User: Which surface of dihydrofolate reductase from a Rhodospirillaceae bacterium does this 63-residue minibinder cover?
Target sequence: MTKMIQGLNLIIVVAIADNGVIGAKGGLPWKISSDLKRVKELTTGKVLLMGRRTYDSIGFPLPNRKTIVLTSDLKFSVPGVSVYRTFSEALVSACYEAIEMGTNQVIAFGGRSIYANAIPLAQTIYKTEVHCSPIGETYFPEYDDAEWTETERQFFPANDKDESAFSFVQLDRKTER
Starting binder: EKEKIEKFIKFLEELAKKLKKDGNKKDYKYVEKVYKKFKKLFKNNKDNYEEIKKKMKKIIKKL

The predicted pose of the binder on its target:
Amino acid sequence: MTKMIQGLNLIIVVAIADNGVIGAKGGLPWKISSDLKRVKELTTGKVLLMGRRTYDSIGFPLPNRKTIVLTSDLKFSVPGVSVYRTFSEALVSACYEAIEMGTNQVIAFGGRSIYANAIPLAQTIYKTEVHCSPIGETYFPEYDDAEWTETERQFFPANDKDESAFSFVQLDRKTER
Amino acid sequence: EKEKIEKFIKFLEELAKKLKKDGNKKDYKYVEKVYKKFKKLFKNNKDNYEEIKKKMKKIIKKL
Repeated sequence: MTKMIQGLNLIIVVAIADNGVIGAKGGLPWKISSDLKRVKELTTGKVLLMGRRTYDSIGFPLPNRKTIVLTSDLKFSVPGVSVYRTFSEALVSACYEAIEMGTNQVIAFGGRSIYANAIPLAQTIYKTEVHCSPIGETYFPEYDDAEWTETERQFFPANDKDESAFSFVQLDRKTER
Repeated sequence: EKEKIEKFIKFLEELAKKLKKDGNKKDYKYVEKVYKKFKKLFKNNKDNYEEIKKKMKKIIKKL
């Protein structure tokens, strides 16, 4: 029984390998330049909600986006980055910031813990399926496929800038009817 | 502006209900507290949306 949050969209943006891996040693185990471009298009002008490990792997607040980092580290401080210790605090602040920015979208940007907390609340998953099976340590959380409808899919072969074939996929949460 | 504030207050109410249903007592208490503060601010300052937004921002920063 999933309750829709009115007037605000929590959206998951994630790249997932065919074996479920989303990260290795705090980074991505693939290089897909086309996914980076898509992610920029999906996230510019929005609020990004992420964990500390994800922030550290990026290394700086992405321009033209509001970055919110969830961490228990009281000493973590970066100019322009808002920091909270619980998902609910971060989500409340992210939603307020989104409204002030004139967007209705908050992006759950990773890692696993952020995705796990976001899944029960999210309306859309923008998933990049990376068609490889790398060794990795971090996996996307389990979710009930029956709750989601695939509404878009586009396959791309590997090329000189994209190490593997990949697919851009949109999943929308089914309405409870 | 009124519609944006109402959207946010409604979001907080729904989030609190979800957290309570899930048994997440700590986060429920936090979100419920914020919801009640914002609902009261909205009621007490109906025609002064800039003041409401200013106070809401202060509440969020302190929490």

Model: It covers a mostly greasy patch. The target's helix from Phe87 to Glu100 runs through the middle, offering Leu91, Val92, Cys95, Tyr96 and Ile99, with Ser88 near one end and the acidic Glu100 at the other. The loop from Ile5 to Leu8 and Leu121 flank it. Binder helix 1 lies along this patch through Phe8, Phe11, Leu12 and Leu15. Helix 2 reaches Ser88 through Asp27 and Tyr30, and helix 3 meets Tyr96 and Glu100 through Lys53, Met56, Lys57 and Ile60. Everything here, structures and rankings alike, is computed; no assay stands behind it.

User: Ile60, on binder helix 3, rests against the target's Ser93 and Tyr96. Where does the candidate with leucine in place of Ile60 stand relative to the template?

Model: It is predicted to be ahead, so it becomes the template. Leu60 keeps Tyr96 but loses Ser93, while the binder's Phe11 picks up the target's Gly7 and Val92. Perhaps leucine's different shape lets the helices settle better, though the contacts only hint at this.

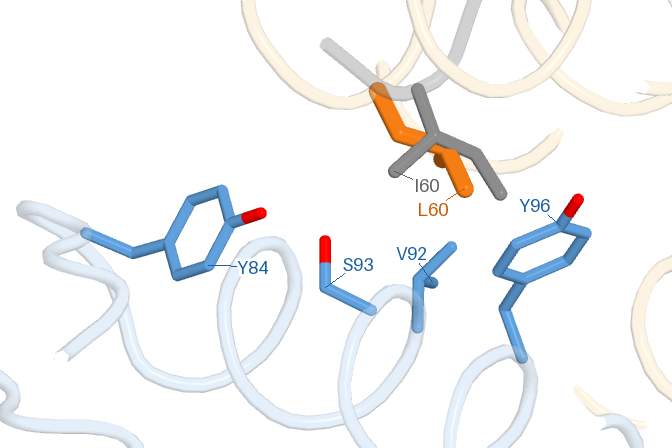
Leucine in place of Ile60, with the old side chain gray, the new one orange, and the target's Tyr84, Val92, Ser93 and Tyr96 blue. In every panel, a dashed line is a polar contact in that particular model; the description keeps to bonds found in a majority of the models.

User: Phe8, on helix 1, touches the target's Val92, Cys95, Tyr96 and Ile99; Lys57, on helix 3, lies against Tyr96. Suppose leucine replaces both. What happens to binding?

Model: It would probably weaken, according to the predictions, and the template stays. Leu8 reaches the target's Leu8, Cys95 and Ile99 but gives up Val92 and Tyr96; Leu57 still meets Tyr96. Losing an aromatic ring from the greasy patch may contribute, but the paired mutations can't be separated.

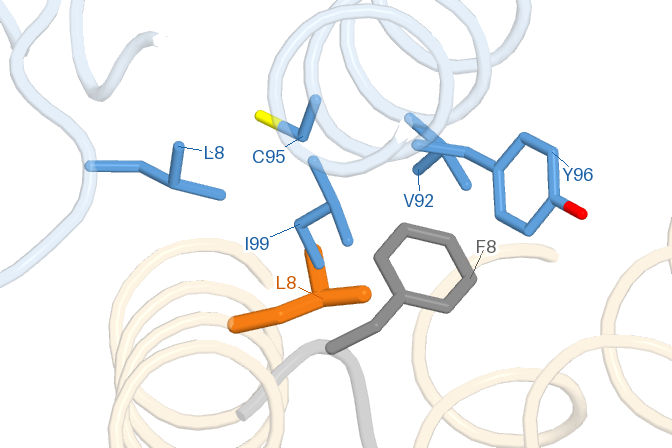
Leucine in place of Phe8, beside the target's Leu8, Val92, Cys95, Tyr96 and Ile99.

User: Phe11, in the middle of helix 1, touches the target's Ile5, Gly7, Leu8, Val92 and Cys95. Is methionine there an upgrade?

Model: No, more of a sidegrade in the modelled ranking, so the template is unchanged. Met11 holds Gly7, Leu8 and Cys95 but drops Ile5 and Val92. Methionine is also greasy, which may be why the swap costs little.

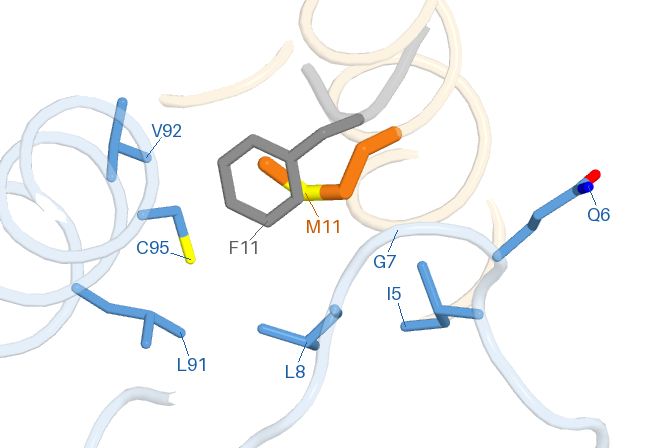
Methionine in place of Phe11, near the target's Ile5, Gln6, Gly7, Leu8, Leu91, Val92 and Cys95.

User: Leu19, near the end of helix 1, just grazes the target's Ser88. Does tyrosine in its place make the binder stick better?

Model: Yes, binding is predicted to improve, and Tyr19 joins the template. The new side chain sits firmly against Ser88. The likely reason is reach: tyrosine is larger, and its hydroxyl suits a polar neighbor.

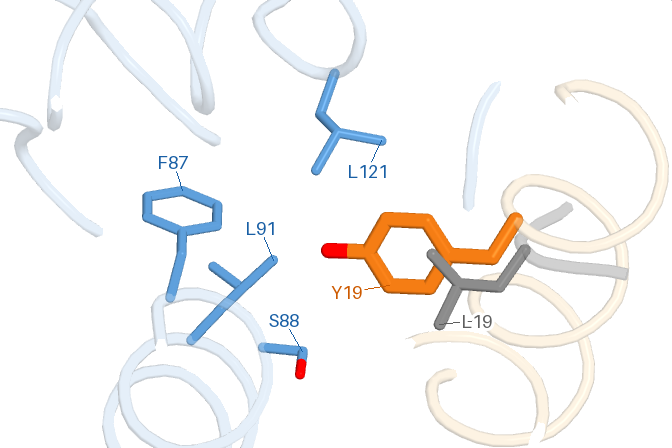
Tyrosine in place of Leu19, near the target's Phe87, Ser88, Leu91 and Leu121.

User: Back on helix 3, Lys57 lies against Tyr96. Can arginine in its place be regarded as beneficial?

Model: It looks inconsequential in the predictions, and the template keeps lysine. Arg57 stays on Tyr96 and adds a salt bridge with the target's Glu97. That extra charge pairing may earn little if it sits exposed to water.

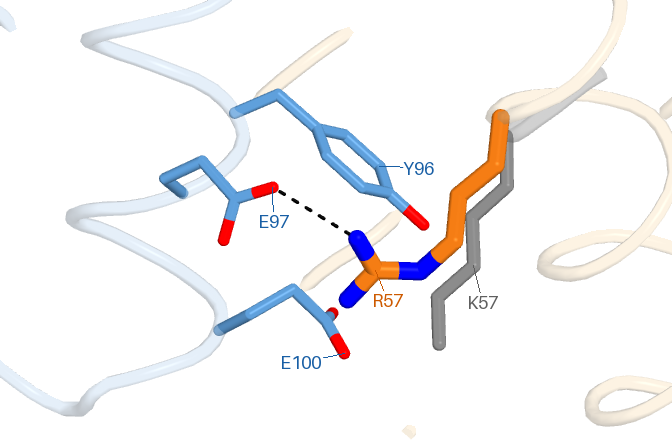
Arginine in place of Lys57, near the target's Tyr96, Glu97 and Glu100.

User: The next candidate puts methionine in place of Phe8 and glutamine in place of Leu60. Phe8 covers the target's Val92, Cys95, Tyr96 and Ile99, and Leu60 meets Tyr96. Is this a gain-of-affinity pair?

Model: No, predicted affinity falls sharply, and neither mutation is kept. Met8 retains only Tyr96 and Ile99. Gln60 makes a hydrogen bond to the target's Tyr84 and touches Ser93, but leaves Tyr96, as does the binder's Met56. Swapping a greasy side chain for a polar one at 60 is a plausible cause, though the pair hides each share.

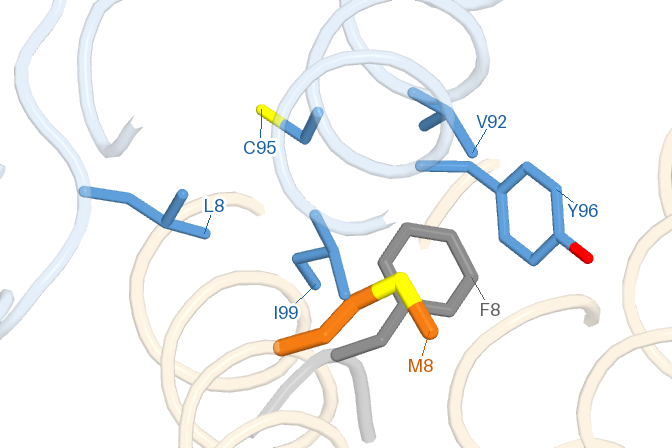
Methionine in place of Phe8, near the target's Leu8, Val92, Cys95, Tyr96 and Ile99.

User: Lys4, early in helix 1, touches Ile99 and hydrogen-bonds to the backbone of Glu100. Asp27, at the start of helix 2, hydrogen-bonds to Ser88. Where does a candidate with isoleucine in place of Lys4 and asparagine in place of Asp27 stand?

Model: Far behind the template in the predictions, so the template stands. Ile4 still touches Ile99 but cannot make the hydrogen bond, while Asn27 keeps its bond to Ser88. That points toward the loss of Lys4, without proving it.

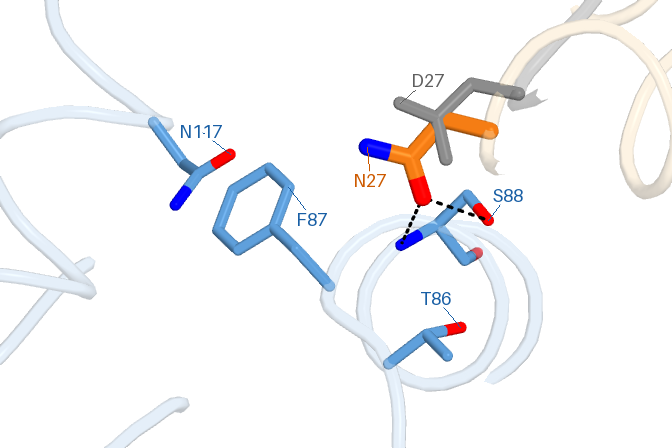
Asparagine in place of Asp27, near the target's Thr86, Phe87, Ser88 and Asn117.

User: Suppose glutamate replaces Lys7 and serine replaces Asp27. Lys7 touches the target's Gly7 and Ile99, and Asp27 still bonds to Ser88. What happens to binding?

Model: Probably little change, by the model's estimate, and the template carries on as it was. Glu7 keeps Ile99 but not Gly7, and Ser27 hardly reaches Ser88. Position 7 may be peripheral enough to accept a reversed charge, though two opposing effects could also cancel.

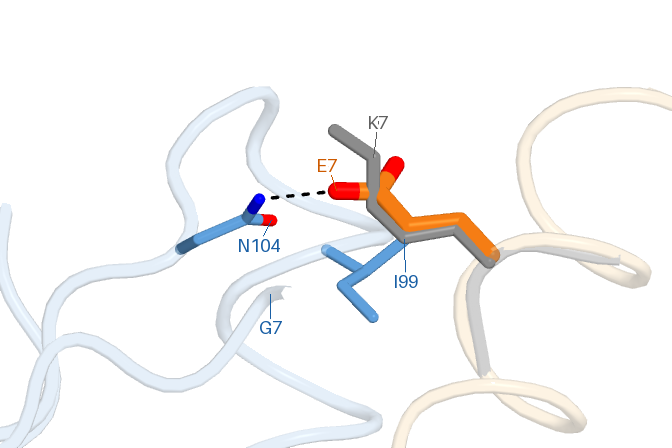
Glutamate in place of Lys7, near the target's Gly7, Ile99 and Asn104.

User: Phe11 now touches the target's Ile5, Leu8, Val92 and Cys95, and Glu14, one turn along, touches Ile5 and Gln6. Is valine in place of Phe11 with arginine in place of Glu14 an upgrade?

Model: Yes, a predicted upgrade, and both mutations enter the template. Val11 makes a smaller contact, with Gly7 and Cys95. Arg14 touches Gln6 and hydrogen-bonds to its backbone. That new bond may outweigh the lost bulk, but the two mutations are not tested apart.

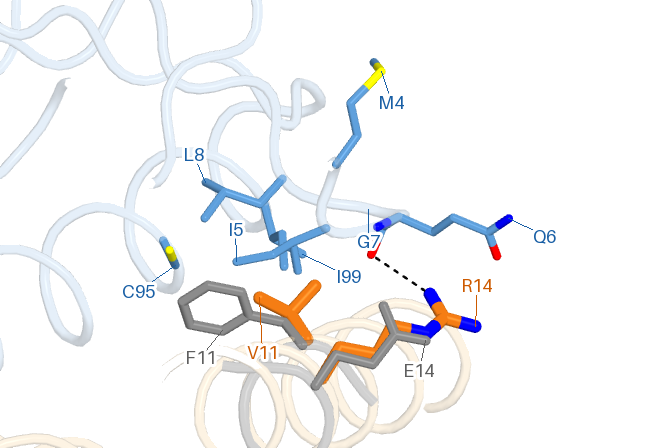
Valine in place of Phe11 and arginine in place of Glu14, near the target's Met4, Ile5, Gln6, Gly7, Leu8, Cys95 and Ile99.

User: Leu15, on helix 1, nestles against the target's Ile5, Leu91 and Leu121, while Lys53, on helix 3, forms a salt bridge with Glu100. Does lysine in place of Leu15 with glutamine in place of Lys53 make the binder stick better?

Model: No, binding is predicted to be much worse, and the template is retained. The model can't settle on how this candidate docks, so there are no new contacts to read. A charge placed among greasy residues and the loss of a charge facing Glu100 are both plausible causes.

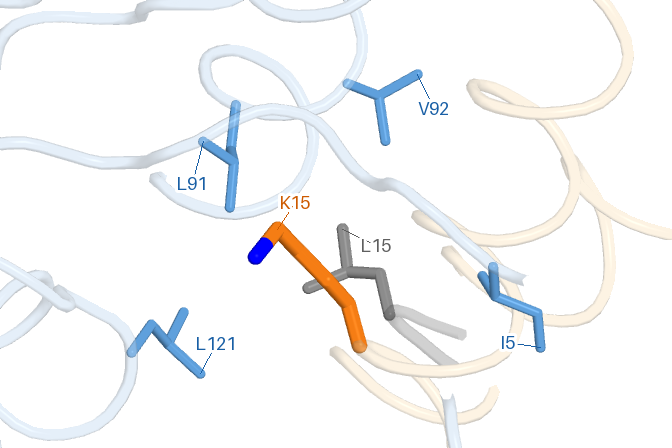
Lysine in place of Leu15, near the target's Ile5, Leu91, Val92 and Leu121.

User: Lys7 touches Ile99, and Leu12, on the same helix, touches Val92. Can arginine in place of Lys7 with lysine in place of Leu12 be regarded as beneficial?

Model: No, the pair is predicted to be strongly detrimental, and the template remains. Again the modelled docking is too uncertain to interpret. Arginine resembles the lysine it replaces, so the charge introduced at 12, facing greasy Val92, is the likelier culprit, though unproven.

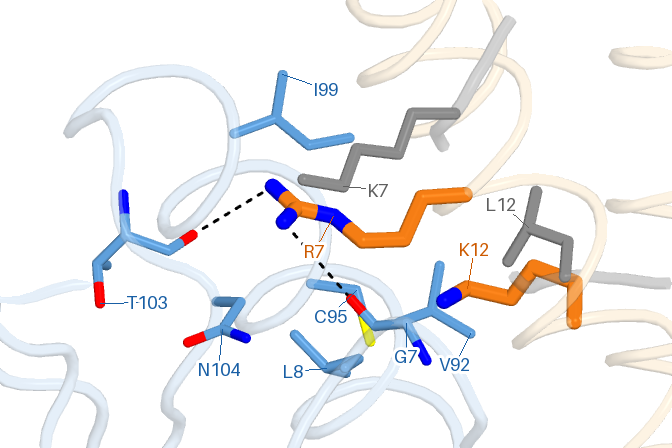
Arginine in place of Lys7 and lysine in place of Leu12, near the target's Gly7, Leu8, Val92, Cys95, Ile99, Thr103 and Asn104.

User: Val11 touches Gly7 and Cys95, and Val31, on helix 2, only skims Ser88 and Val92. Is methionine in place of Val11 with tryptophan in place of Val31 a gain-of-affinity pair?

Model: No, predicted affinity drops heavily, and both valines stay. No dependable placement emerges, so the contacts explain nothing directly. Tryptophan is far bulkier than valine and may not fit at 31, but methionine's share is unknown.

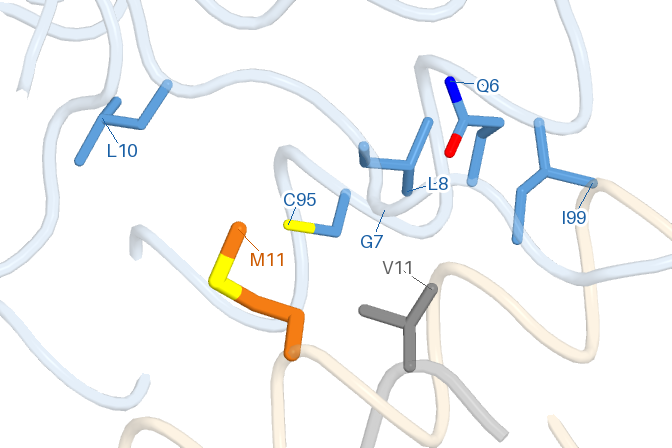
Methionine in place of Val11, near the target's Gln6, Gly7, Leu8, Leu10, Cys95 and Ile99.

User: Phe8 still covers Val92, Cys95, Tyr96 and Ile99. Where does serine in its place, as a lone mutation, stand relative to the template?

Model: Level with it, in the predictions, so phenylalanine stays. Ser8 has only faint contact with Tyr96 and Ile99, and Arg14 loses its hydrogen bond to Gln6. The contacts don't explain why so much loss costs so little.

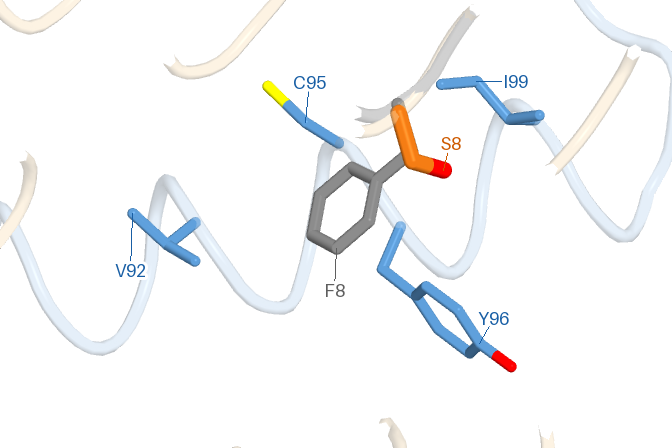
Serine in place of Phe8, near the target's Val92, Cys95, Tyr96 and Ile99.

User: Suppose serine replaces Lys57, which rests on Tyr96. What happens to binding?

Model: Little, on the computed ranking, and the template keeps Lys57. Ser57 hydrogen-bonds to Tyr96 instead of lying against it. One modest contact seems to replace another, in keeping with the neutral arginine result.

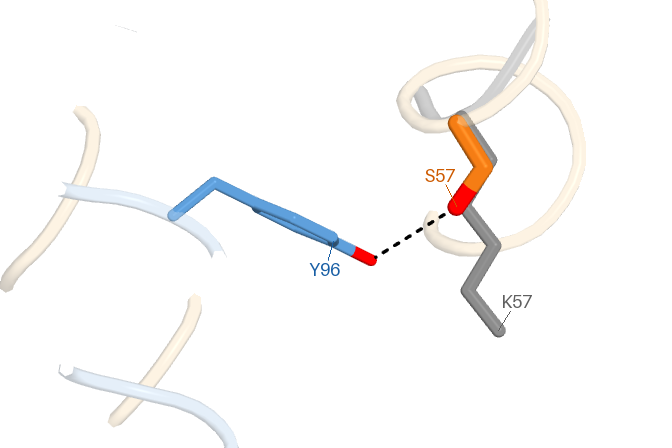
Serine in place of Lys57, near the target's Tyr96.

User: Lys53 pairs with Glu100. Is arginine there an upgrade?

Model: Neither up nor down, the predictions suggest, and lysine remains in the template. Arg53 keeps the salt bridge with Glu100. Preserving the positive charge probably explains the similar result.

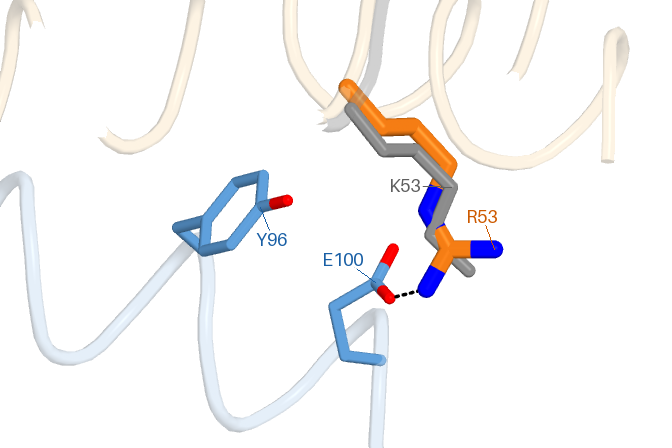
Arginine in place of Lys53, near the target's Tyr96 and Glu100.

User: Tyr35, on helix 2, has no steady contact with the target, and Met56, on helix 3, touches Tyr96. Does serine in place of Tyr35 with isoleucine in place of Met56 improve binding?

Model: Yes, it is predicted to, and both mutations are carried forward. Ile56 stays on Tyr96, Ser35 still makes no steady contact, and the binder's Val34 now reaches Val92. Isoleucine is stiffer than methionine and may hold its place better, but Ser35 could matter too.

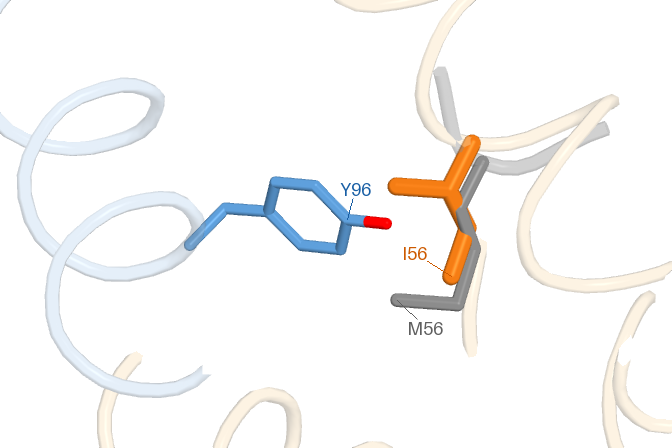
Isoleucine in place of Met56, near the target's Tyr96.

User: Lys7 touches Ile99. Can leucine in its place be regarded as beneficial?

Model: It is predicted to be inconsequential, so the template is unchanged. Leu7 touches Ile99 just as lysine does, which probably explains the tie.

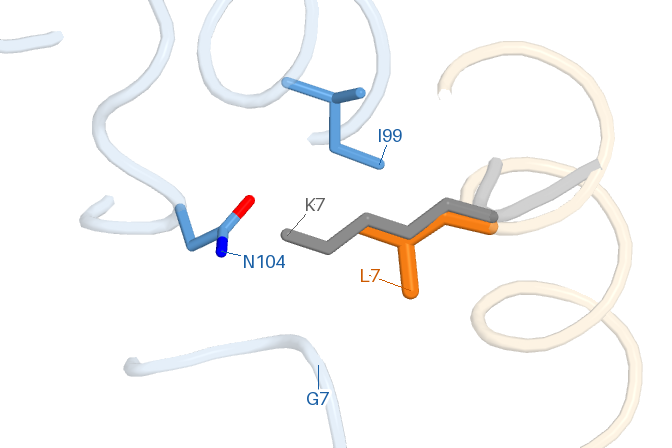
Leucine in place of Lys7, near the target's Gly7, Ile99 and Asn104.

User: Which design is best overall?

Model: The template carrying Val11, Arg14, Tyr19, Ser35, Ile56 and Leu60, which is predicted to be far better than the starting binder.
Final binder: EKEKIEKFIKVLERLAKKYKKDGNKKDYKYVEKVSKKFKKLFKNNKDNYEEIKKKIKKILKKL

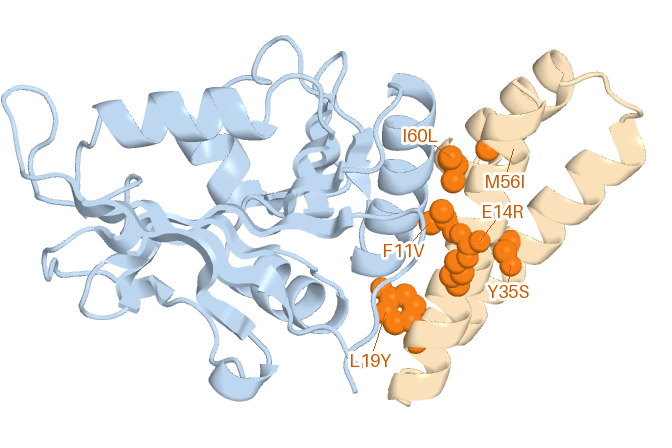
The whole final complex, with the target pale blue, the binder pale orange, and the side chains that differ from the start as orange spheres.

User: So what does this target want from a binder?

Model: The predictions favor a greasy helix 1 against the target's central helix and Leu121, with leucine at 12 and 15. Lysine at either goes with a steep predicted loss, though always alongside a second mutation. Position 11 takes a greasy side chain, and valine appears in the best design. Tyrosine at 19 is the clearest single gain near Ser88, alongside leucine at 60.

At the edges, polarity helps: Arg14 reaches the backbone of Gln6, Lys4 that of Glu100, and a positive charge at 53 pairs with Glu100. On helix 3, isoleucine at 56 and leucine at 60 suit Tyr96. Positions 7 and 57 look permissive, though leucine at 57 is tested only within a losing pair. Position 8 stays puzzling, since serine alone is neutral while leucine and methionine appear in losing pairs.

What to avoid, with the doubt that paired mutations leave, is charge in the greasy center, glutamine at 60, tryptophan at 31, and loss of Lys4.